A binder for this bacterial HEAT repeat domain-containing protein has to cover a mostly helical surface on which hydrophobic side chains lie among acids, amides and hydroxyls. The chemical problem is to bury the former without leaving the latter short of polar partners. The binder here is an antibody Fv. All structures and binding effects are computed in silico, not measured.

Target sequence: MPFLFGKKKPVSENETFVALMQLARRDPDFREQISAILSMDDFHRKSALNSITDNMRMQNAPKDLVRAMESLADDAVAERALELIKNAK

Starting design: VH: QVQLQQSGAELMKPGASVKISCKATGYNFEFRLLAWVKQRPGHGLEWIGEIIIDRGKVNYNEKFKGKATFTADTSSNTAYMQLSSLTSEDSAVYYCARPLMVLNSIGYWGQGTTLTVSS VL: DIQMTQTTSSLSASLGDRVTISCRASQDIKDNLNWYQQKPDGTVKLLIYYASMLKSGVPSRFSGSGSGTDYSLTISNLEQEDIATYFCQQSYYLPDTFGGGTKLEIK

Folding the sequences together gives this model.
Amino acid sequence: MPFLFGKKKPVSENETFVALMQLARRDPDFREQISAILSMDDFHRKSALNSITDNMRMQNAPKDLVRAMESLADDAVAERALELIKNAK
Amino acid sequence: QVQLQQSGAELMKPGASVKISCKATGYNFEFRLLAWVKQRPGHGLEWIGEIIIDRGKVNYNEKFKGKATFTADTSSNTAYMQLSSLTSEDSAVYYCARPLMVLNSIGYWGQGTTLTVSS
Amino acid sequence: DIQMTQTTSSLSASLGDRVTISCRASQDIKDNLNWYQQKPDGTVKLLIYYASMLKSGVPSRFSGSGSGTDYSLTISNLEQEDIATYFCQQSYYLPDTFGGGTKLEIK
């Protein structure tokens, strides 16, 4: 499977969000953990995402993946992501 | 399904070196993090460190720097831990373990490799 | 390093009981607290992650709670297969550290 992240694209584009949702569709463990985070209240979700992205940077994860995860701190993005994950199965 | 298969038990003499392998199957992501954990009776579990198989980046617990060396073969998706200058303190069960991508909890564990170091 | 303390090293209970295993961190770990089950044969599996999230495939009689420095694992309706040693682990600070374990026995 080709890696979906690592290409230079504008963060504001739906492409980064789509790539994140594609990863959630393919990987049950990723989907489970993302869904759990997105189901938290806004304060705890943002706190968890900060901890996650700090760890990802420390482990030198792809920068596009880190930015995609950071985008889930936005309330509207988080609501849409959770909706898409719950409907996708 | 993620599976971690470790090499078999080792009986070694003090001062020798040993290499334990861990073959991972069932996942195809570029970001393949693998951790190593030591368990001695009465001493609980100790995190030795981790390697990102695809990128060769390693993180060692300071306690194990100089003792443990991590390597990997990305073509076979196999990680290795070498323990050097063995002493009786190195006698333990060693686990390889797969942290989950997001929250770093250890989602999958190998079966363990028993190392016995005796004179 | 973050010290993880499980003050109870061994716990005896009867089938059907509800048991609670405690874990304390030496400082706030921001809910990055995981619970593992180690069977007598050495097999280890993840039960709970991020303090309270049940790993898929784990029976719902397992639950986790707590925050900050104080966390708990609860097993309801204890079954024979739950005989194991239970470890907490923090995954917020490097190095990751584990509690000393709590061995659960059936009386």

Numbering runs sequentially along each chain, without an antibody numbering scheme. Binder residues are marked VH or VL, and unmarked residues belong to the target. The starting design is the first lead.

## Trial 1: VH 31 and VL 49

VH F31W + VL Y49W is a large predicted gain for binding, and both changes carry forward. In CDR-H1, VH W31 rests against P62, whereas phenylalanine met A61. The framework residue VL W49 keeps the tyrosine's contact with Q33 and extends to A36. The broader indole rings may cover more surface, though their contributions cannot be separated.

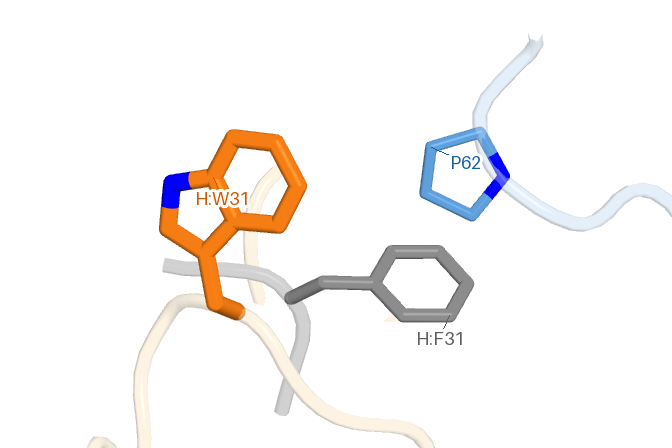
VH F31W beside target P62, with the old binder laid onto the new pose, the old side chain gray, the new one orange and the target blue. Throughout, dashed lines are the polar contacts of just the one model drawn; the text goes by what most predictions agree on, which may be fewer bonds.

## Trial 2: VL 92

For the VL Y92M variant, the computed verdict is an improved binder, which becomes the current lead. This CDR-L3 position trades tyrosine's contacts with N55 and M58 for contacts with D54 and N55 and a backbone hydrogen bond to Q59. VL K30 gains a salt bridge to D54, and VL N32 a hydrogen bond to N55. Flexible methionine plausibly lets the light chain settle against this polar stretch.

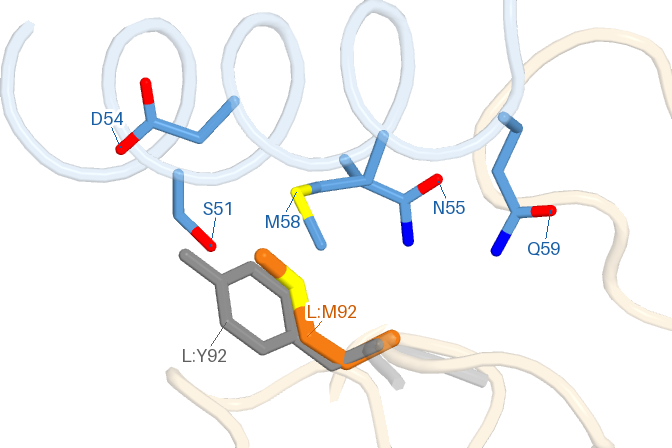
VL Y92M with target S51, D54, N55, M58 and Q59.

## Trial 3: VH 100, VH 108 and VL 50

If the binder is given VH L100I + VH Y108W + VL Y50M, it is expected to bind about as well, so the lead stays. VH I100 adds F30 to leucine's contacts, and VH W108 preserves tyrosine's hydrogen bond to D29. VL M50 keeps I52 but gives up A48 and S51, while VH V102 loses Q33. Gains and losses may cancel.

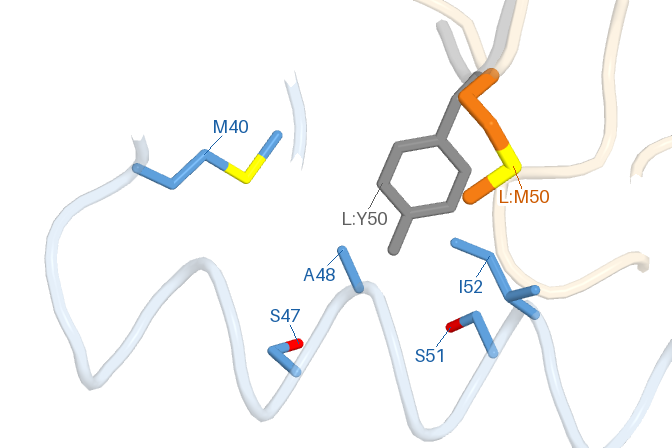
VL Y50M with target M40, S47, A48, S51 and I52.

## Trial 4: VH 104 and VL 32

If VH N104H + VL N32F is applied, predicted binding stays flat, and neither change is kept. VH H104 hydrogen-bonds to Q59, which asparagine only grazed. VL F32 replaces hydrogen bonds to S51 and N55 with packing along S51, I52 and N55, and VL K30 loses its salt bridge. The new contacts seem only to compensate for the old.

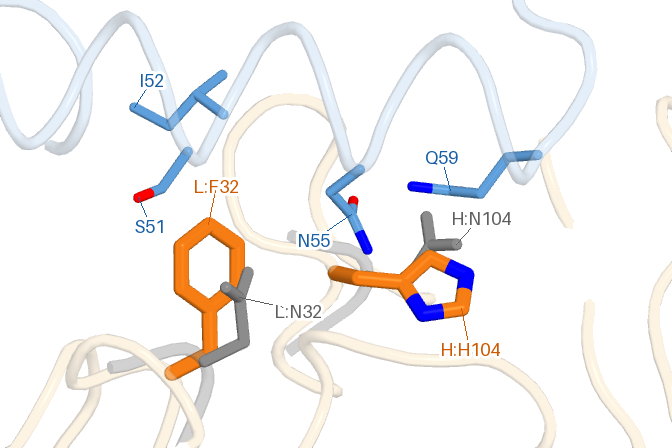
VL N32F and VH N104H with target S51, I52, N55 and Q59.

## Trial 5: VL 50, 54 and 94

VL Y50D + VL L54G + VL L94I is a large predicted loss for binding and is discarded. VL D50 hydrogen-bonds to S51 but abandons the ring's packing against A48, S51 and I52. VL G54 loses a marginal contact with E32, and VL I94 recedes from Q59. Placing a carboxylate on a largely nonpolar patch is a plausible cost, although glycine may also loosen CDR-L2.

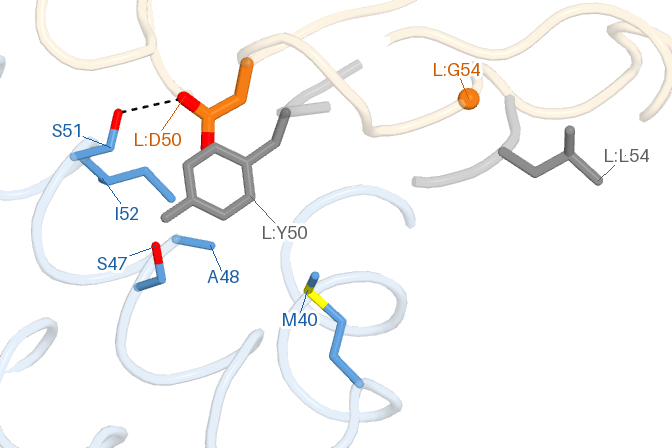
VL Y50D and VL L54G with target M40, S47, A48, S51 and I52.

## Trial 6: VH 31

The VH W31Y variant is modelled as an equivalent binder, and the lead is unchanged. Tyrosine lies against P62 as tryptophan did, suggesting that either aromatic face suits the proline ring. The salt bridge from VH R98 to D29 disappears without evident cost.

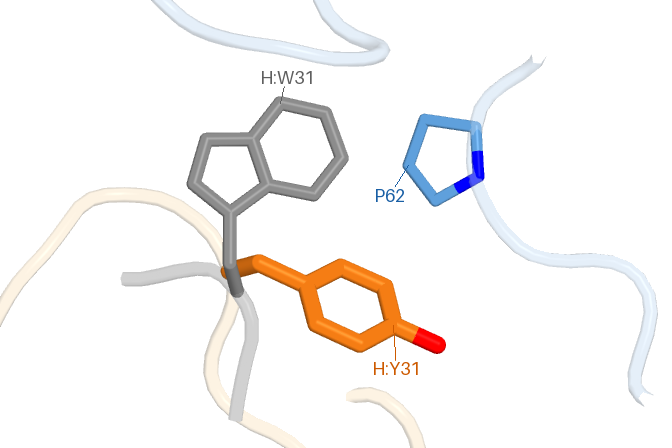
VH W31Y with target P62.

## Trial 7: VH 102, VL 91 and VL 96

Given VH V102G + VL S91Y + VL D96R, the binder is predicted to bind worse, and the changes are dropped. In CDR-H3, valine nestled against F30, Q33 and I52, with a backbone hydrogen bond to Q33; glycine merely brushes I52 and M56. VL Y91 keeps serine's backbone bond to N55 but not to Q59, while VL R96 gains a hydrogen bond to N55. The pose shifts, and the vacated hydrophobic site is a likely contributor.

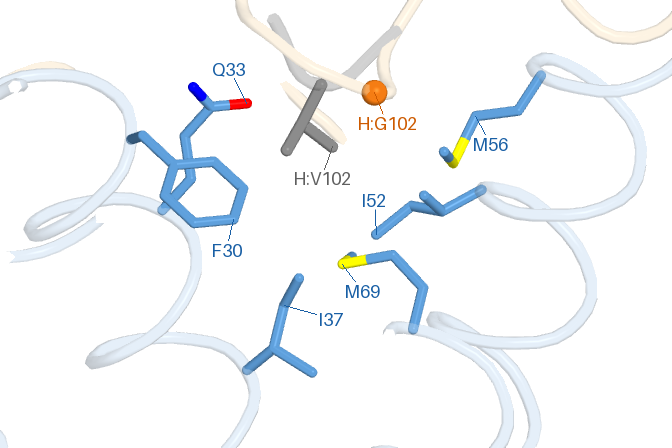
VH V102G with target F30, Q33, I37, I52, M56 and M69.

## Trial 8: VH 98, VH 108 and VL 94

With VH R98S + VH Y108F + VL L94F applied, computed binding falls sharply, so the lead stands. VH S98 loses arginine's salt bridges to D27 and D29. VH F108 still touches D29 but lacks the hydroxyl that bonded to it. VL F94 leaves Q59, and the pose moves. Withdrawing polar partners from the acidic patch may explain much of the loss.

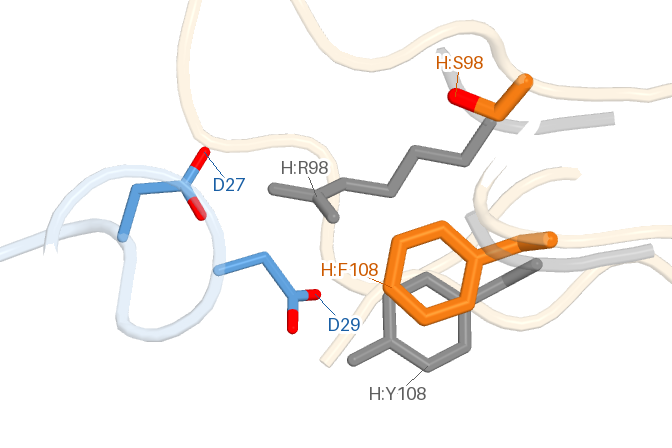
VH Y108F and VH R98S with target D27 and D29.

## Trial 9: VH 31, VH 103 and VL 32

VH W31Y + VH L103Q + VL N32G is a predicted gain for binding, and all three changes enter the lead. VH Y31 stays on P62. VH Q103 retains leucine's contact with I52, leaves N55 and gains a backbone hydrogen bond to Q33. VL G32 surrenders its bonds to S51 and N55, but VH N104 now bonds to N55, and VH V102 reaches I34 and M69. Since VH W31Y alone is neutral, the other changes probably help, perhaps by letting CDR-H3 seat more deeply.

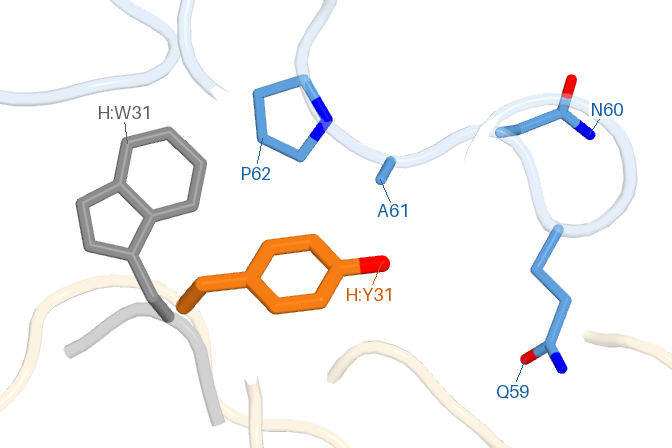
VH W31Y with target Q59, N60, A61 and P62.

## Trial 10: VH 101, VH 108 and VL 56

For VH M101R + VH Y108L + VL S56R, the computed verdict is a severely impaired binder, which is set aside. VH R101 keeps methionine's contacts with L23 and F30 and forms a salt bridge to D27, but loses L65. VL R56 replaces serine's side-chain bond to E32 with salt bridges to D29 and E32. VH L108 leaves D29, and VH Q103 disengages from Q33 and I52. The added charge pairs apparently cannot repay the lost packing and hydrogen bonds.

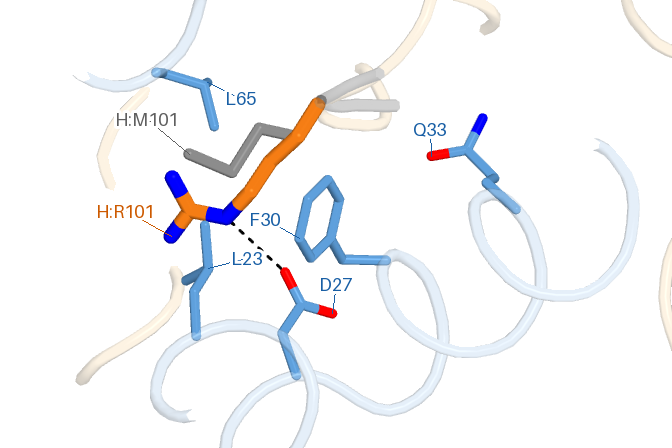
VH M101R with target L23, D27, F30, Q33 and L65.

## Trial 11: VH 103 and VL 49

If given VH Q103L + VL W49Y, the binder is expected to bind far worse, so neither reversion is kept. VH L103 regains N55 but loses the backbone bond to Q33, and VL Y49 no longer reaches A36. VH V102, itself unchanged, loses F30, I34 and M69. This suggests that one or both replaced residues help hold the valine in place.

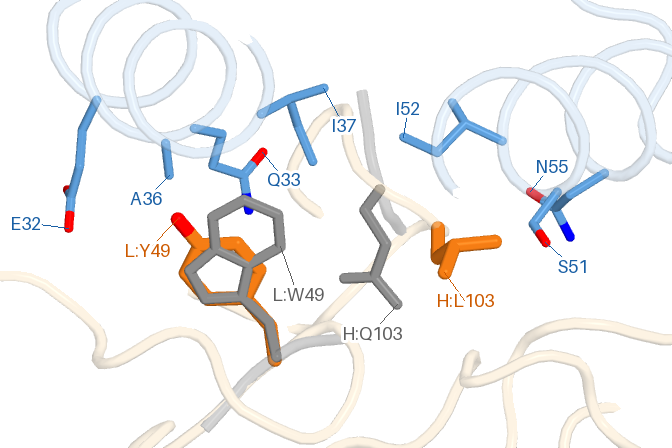
VL W49Y and VH Q103L with target E32, Q33, A36, I37, S51, I52 and N55.

## Trial 12: VH 50 and VL 55

If VH E50Q + VL K55Y is applied, predicted binding goes down, and the lead remains. VH Q50, in CDR-H2, turns a marginal contact with Q59 into a hydrogen bond. VL Y55 exchanges lysine's salt bridges to D29 and E32 for a hydrogen bond to D29. A neutral ring probably complements these carboxylates less well than a cation.

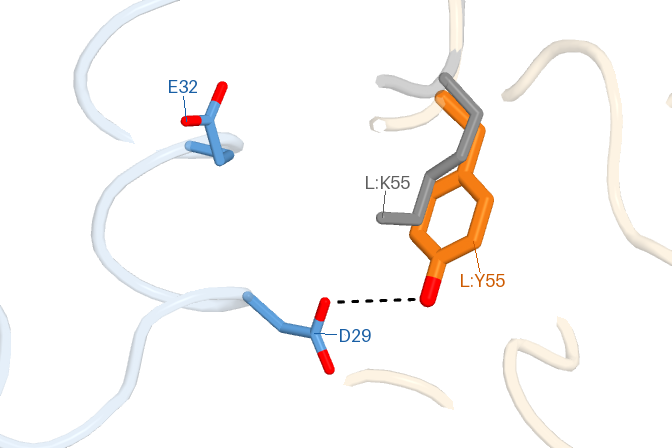
VL K55Y with target D29 and E32.

## Trial 13: VH 31, VH 59 and VL 91

VH Y31W + VH N59I + VL S91H is a predicted loss for binding and is not adopted. VH W31 loses P62 in this setting, VH I59 remains peripheral, and VL H91 keeps serine's backbone bond to N55. Elsewhere, VH V102 loses I52, VH N104 loses N55 and VL K30 loses D54. Tryptophan served well earlier, so the contacts identify no clear cause.

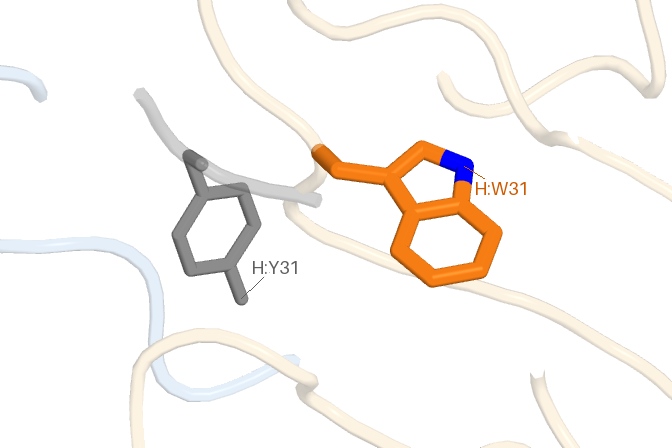
VH Y31W, with the old binder laid onto the new pose and no target residue close enough to draw.

## Trial 14: VL 94

The VL L94D variant is judged computationally to be an equivalent binder and does not replace the lead. Aspartate hydrogen-bonds to Q59, where leucine only skimmed M58 and Q59. At this probably exposed edge, the new bond may do little more than replace one to water.

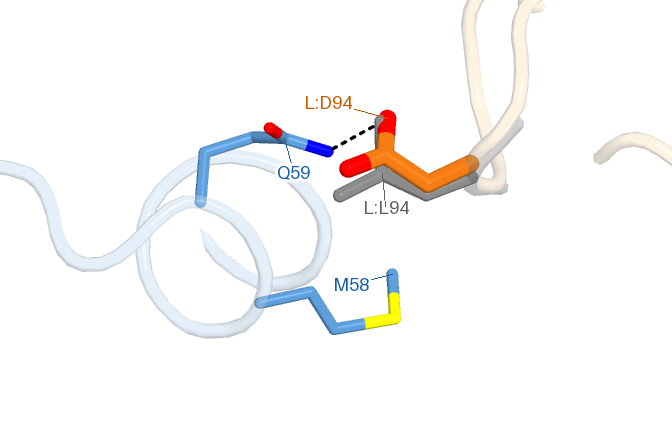
VL L94D with target M58 and Q59.

## Trial 15: VL 55

Given VL K55R, the binder is predicted to bind much as before, and lysine stays. Arginine preserves the salt bridges to D29 and E32, consistent with charge mattering more than shape here. The contacts lost elsewhere in trial 13 vanish here too, so their loss alone is unlikely to explain that result.

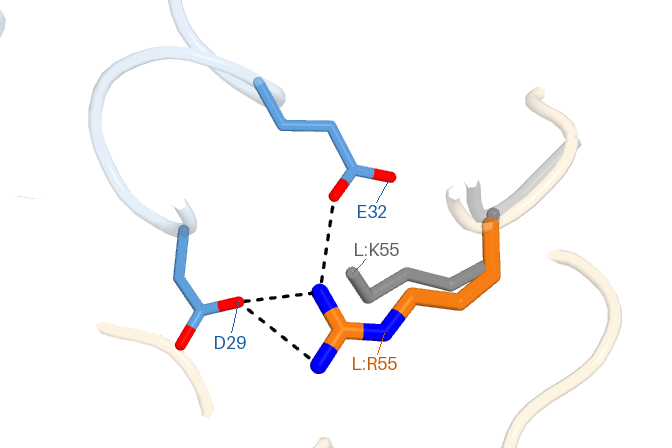
VL K55R with target D29 and E32.

## What the site favors

The best design is that of trial 9, which differs from the start by VH F31Y + VH L103Q + VL N32G + VL Y49W + VL Y92M. Its modelled interface is confident, and it is predicted to bind far better than the starting design.

Final design: VH: QVQLQQSGAELMKPGASVKISCKATGYNFEYRLLAWVKQRPGHGLEWIGEIIIDRGKVNYNEKFKGKATFTADTSSNTAYMQLSSLTSEDSAVYYCARPLMVQNSIGYWGQGTTLTVSS VL: DIQMTQTTSSLSASLGDRVTISCRASQDIKDGLNWYQQKPDGTVKLLIWYASMLKSGVPSRFSGSGSGTDYSLTISNLEQEDIATYFCQQSMYLPDTFGGGTKLEIK

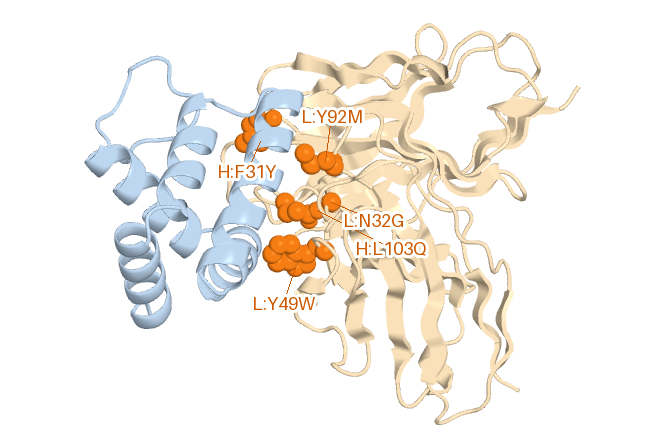
The final complex, with the target pale blue, the binder pale orange and side chains that differ from the start shown as orange spheres.

The predictions favor a hydrophobic CDR-H3 tip, with VH M101 against L23, F30 and L65, and VH V102 among F30, I34, I52 and M69. Beside it they favor VH Q103 at Q33 and VL W49 across Q33 and A36, in a design with glycine at VL 32. Flexible methionine suits VL 92 near N55, and tyrosine or tryptophan at VH 31 can cover P62. The acidic patch appears to want lysine or arginine at VL 55 and an aromatic hydrogen-bond donor at VH 108.

The predictions argue against emptying VH 102, placing charge at VH 101 or VL 50, and stripping D29 and E32 of polar partners, although each inference rests on combined changes. Extra hydrogen bonds to Q59 bring no predicted gain on their own, and new salt bridges appear a poor exchange for a well-seated hydrophobic core.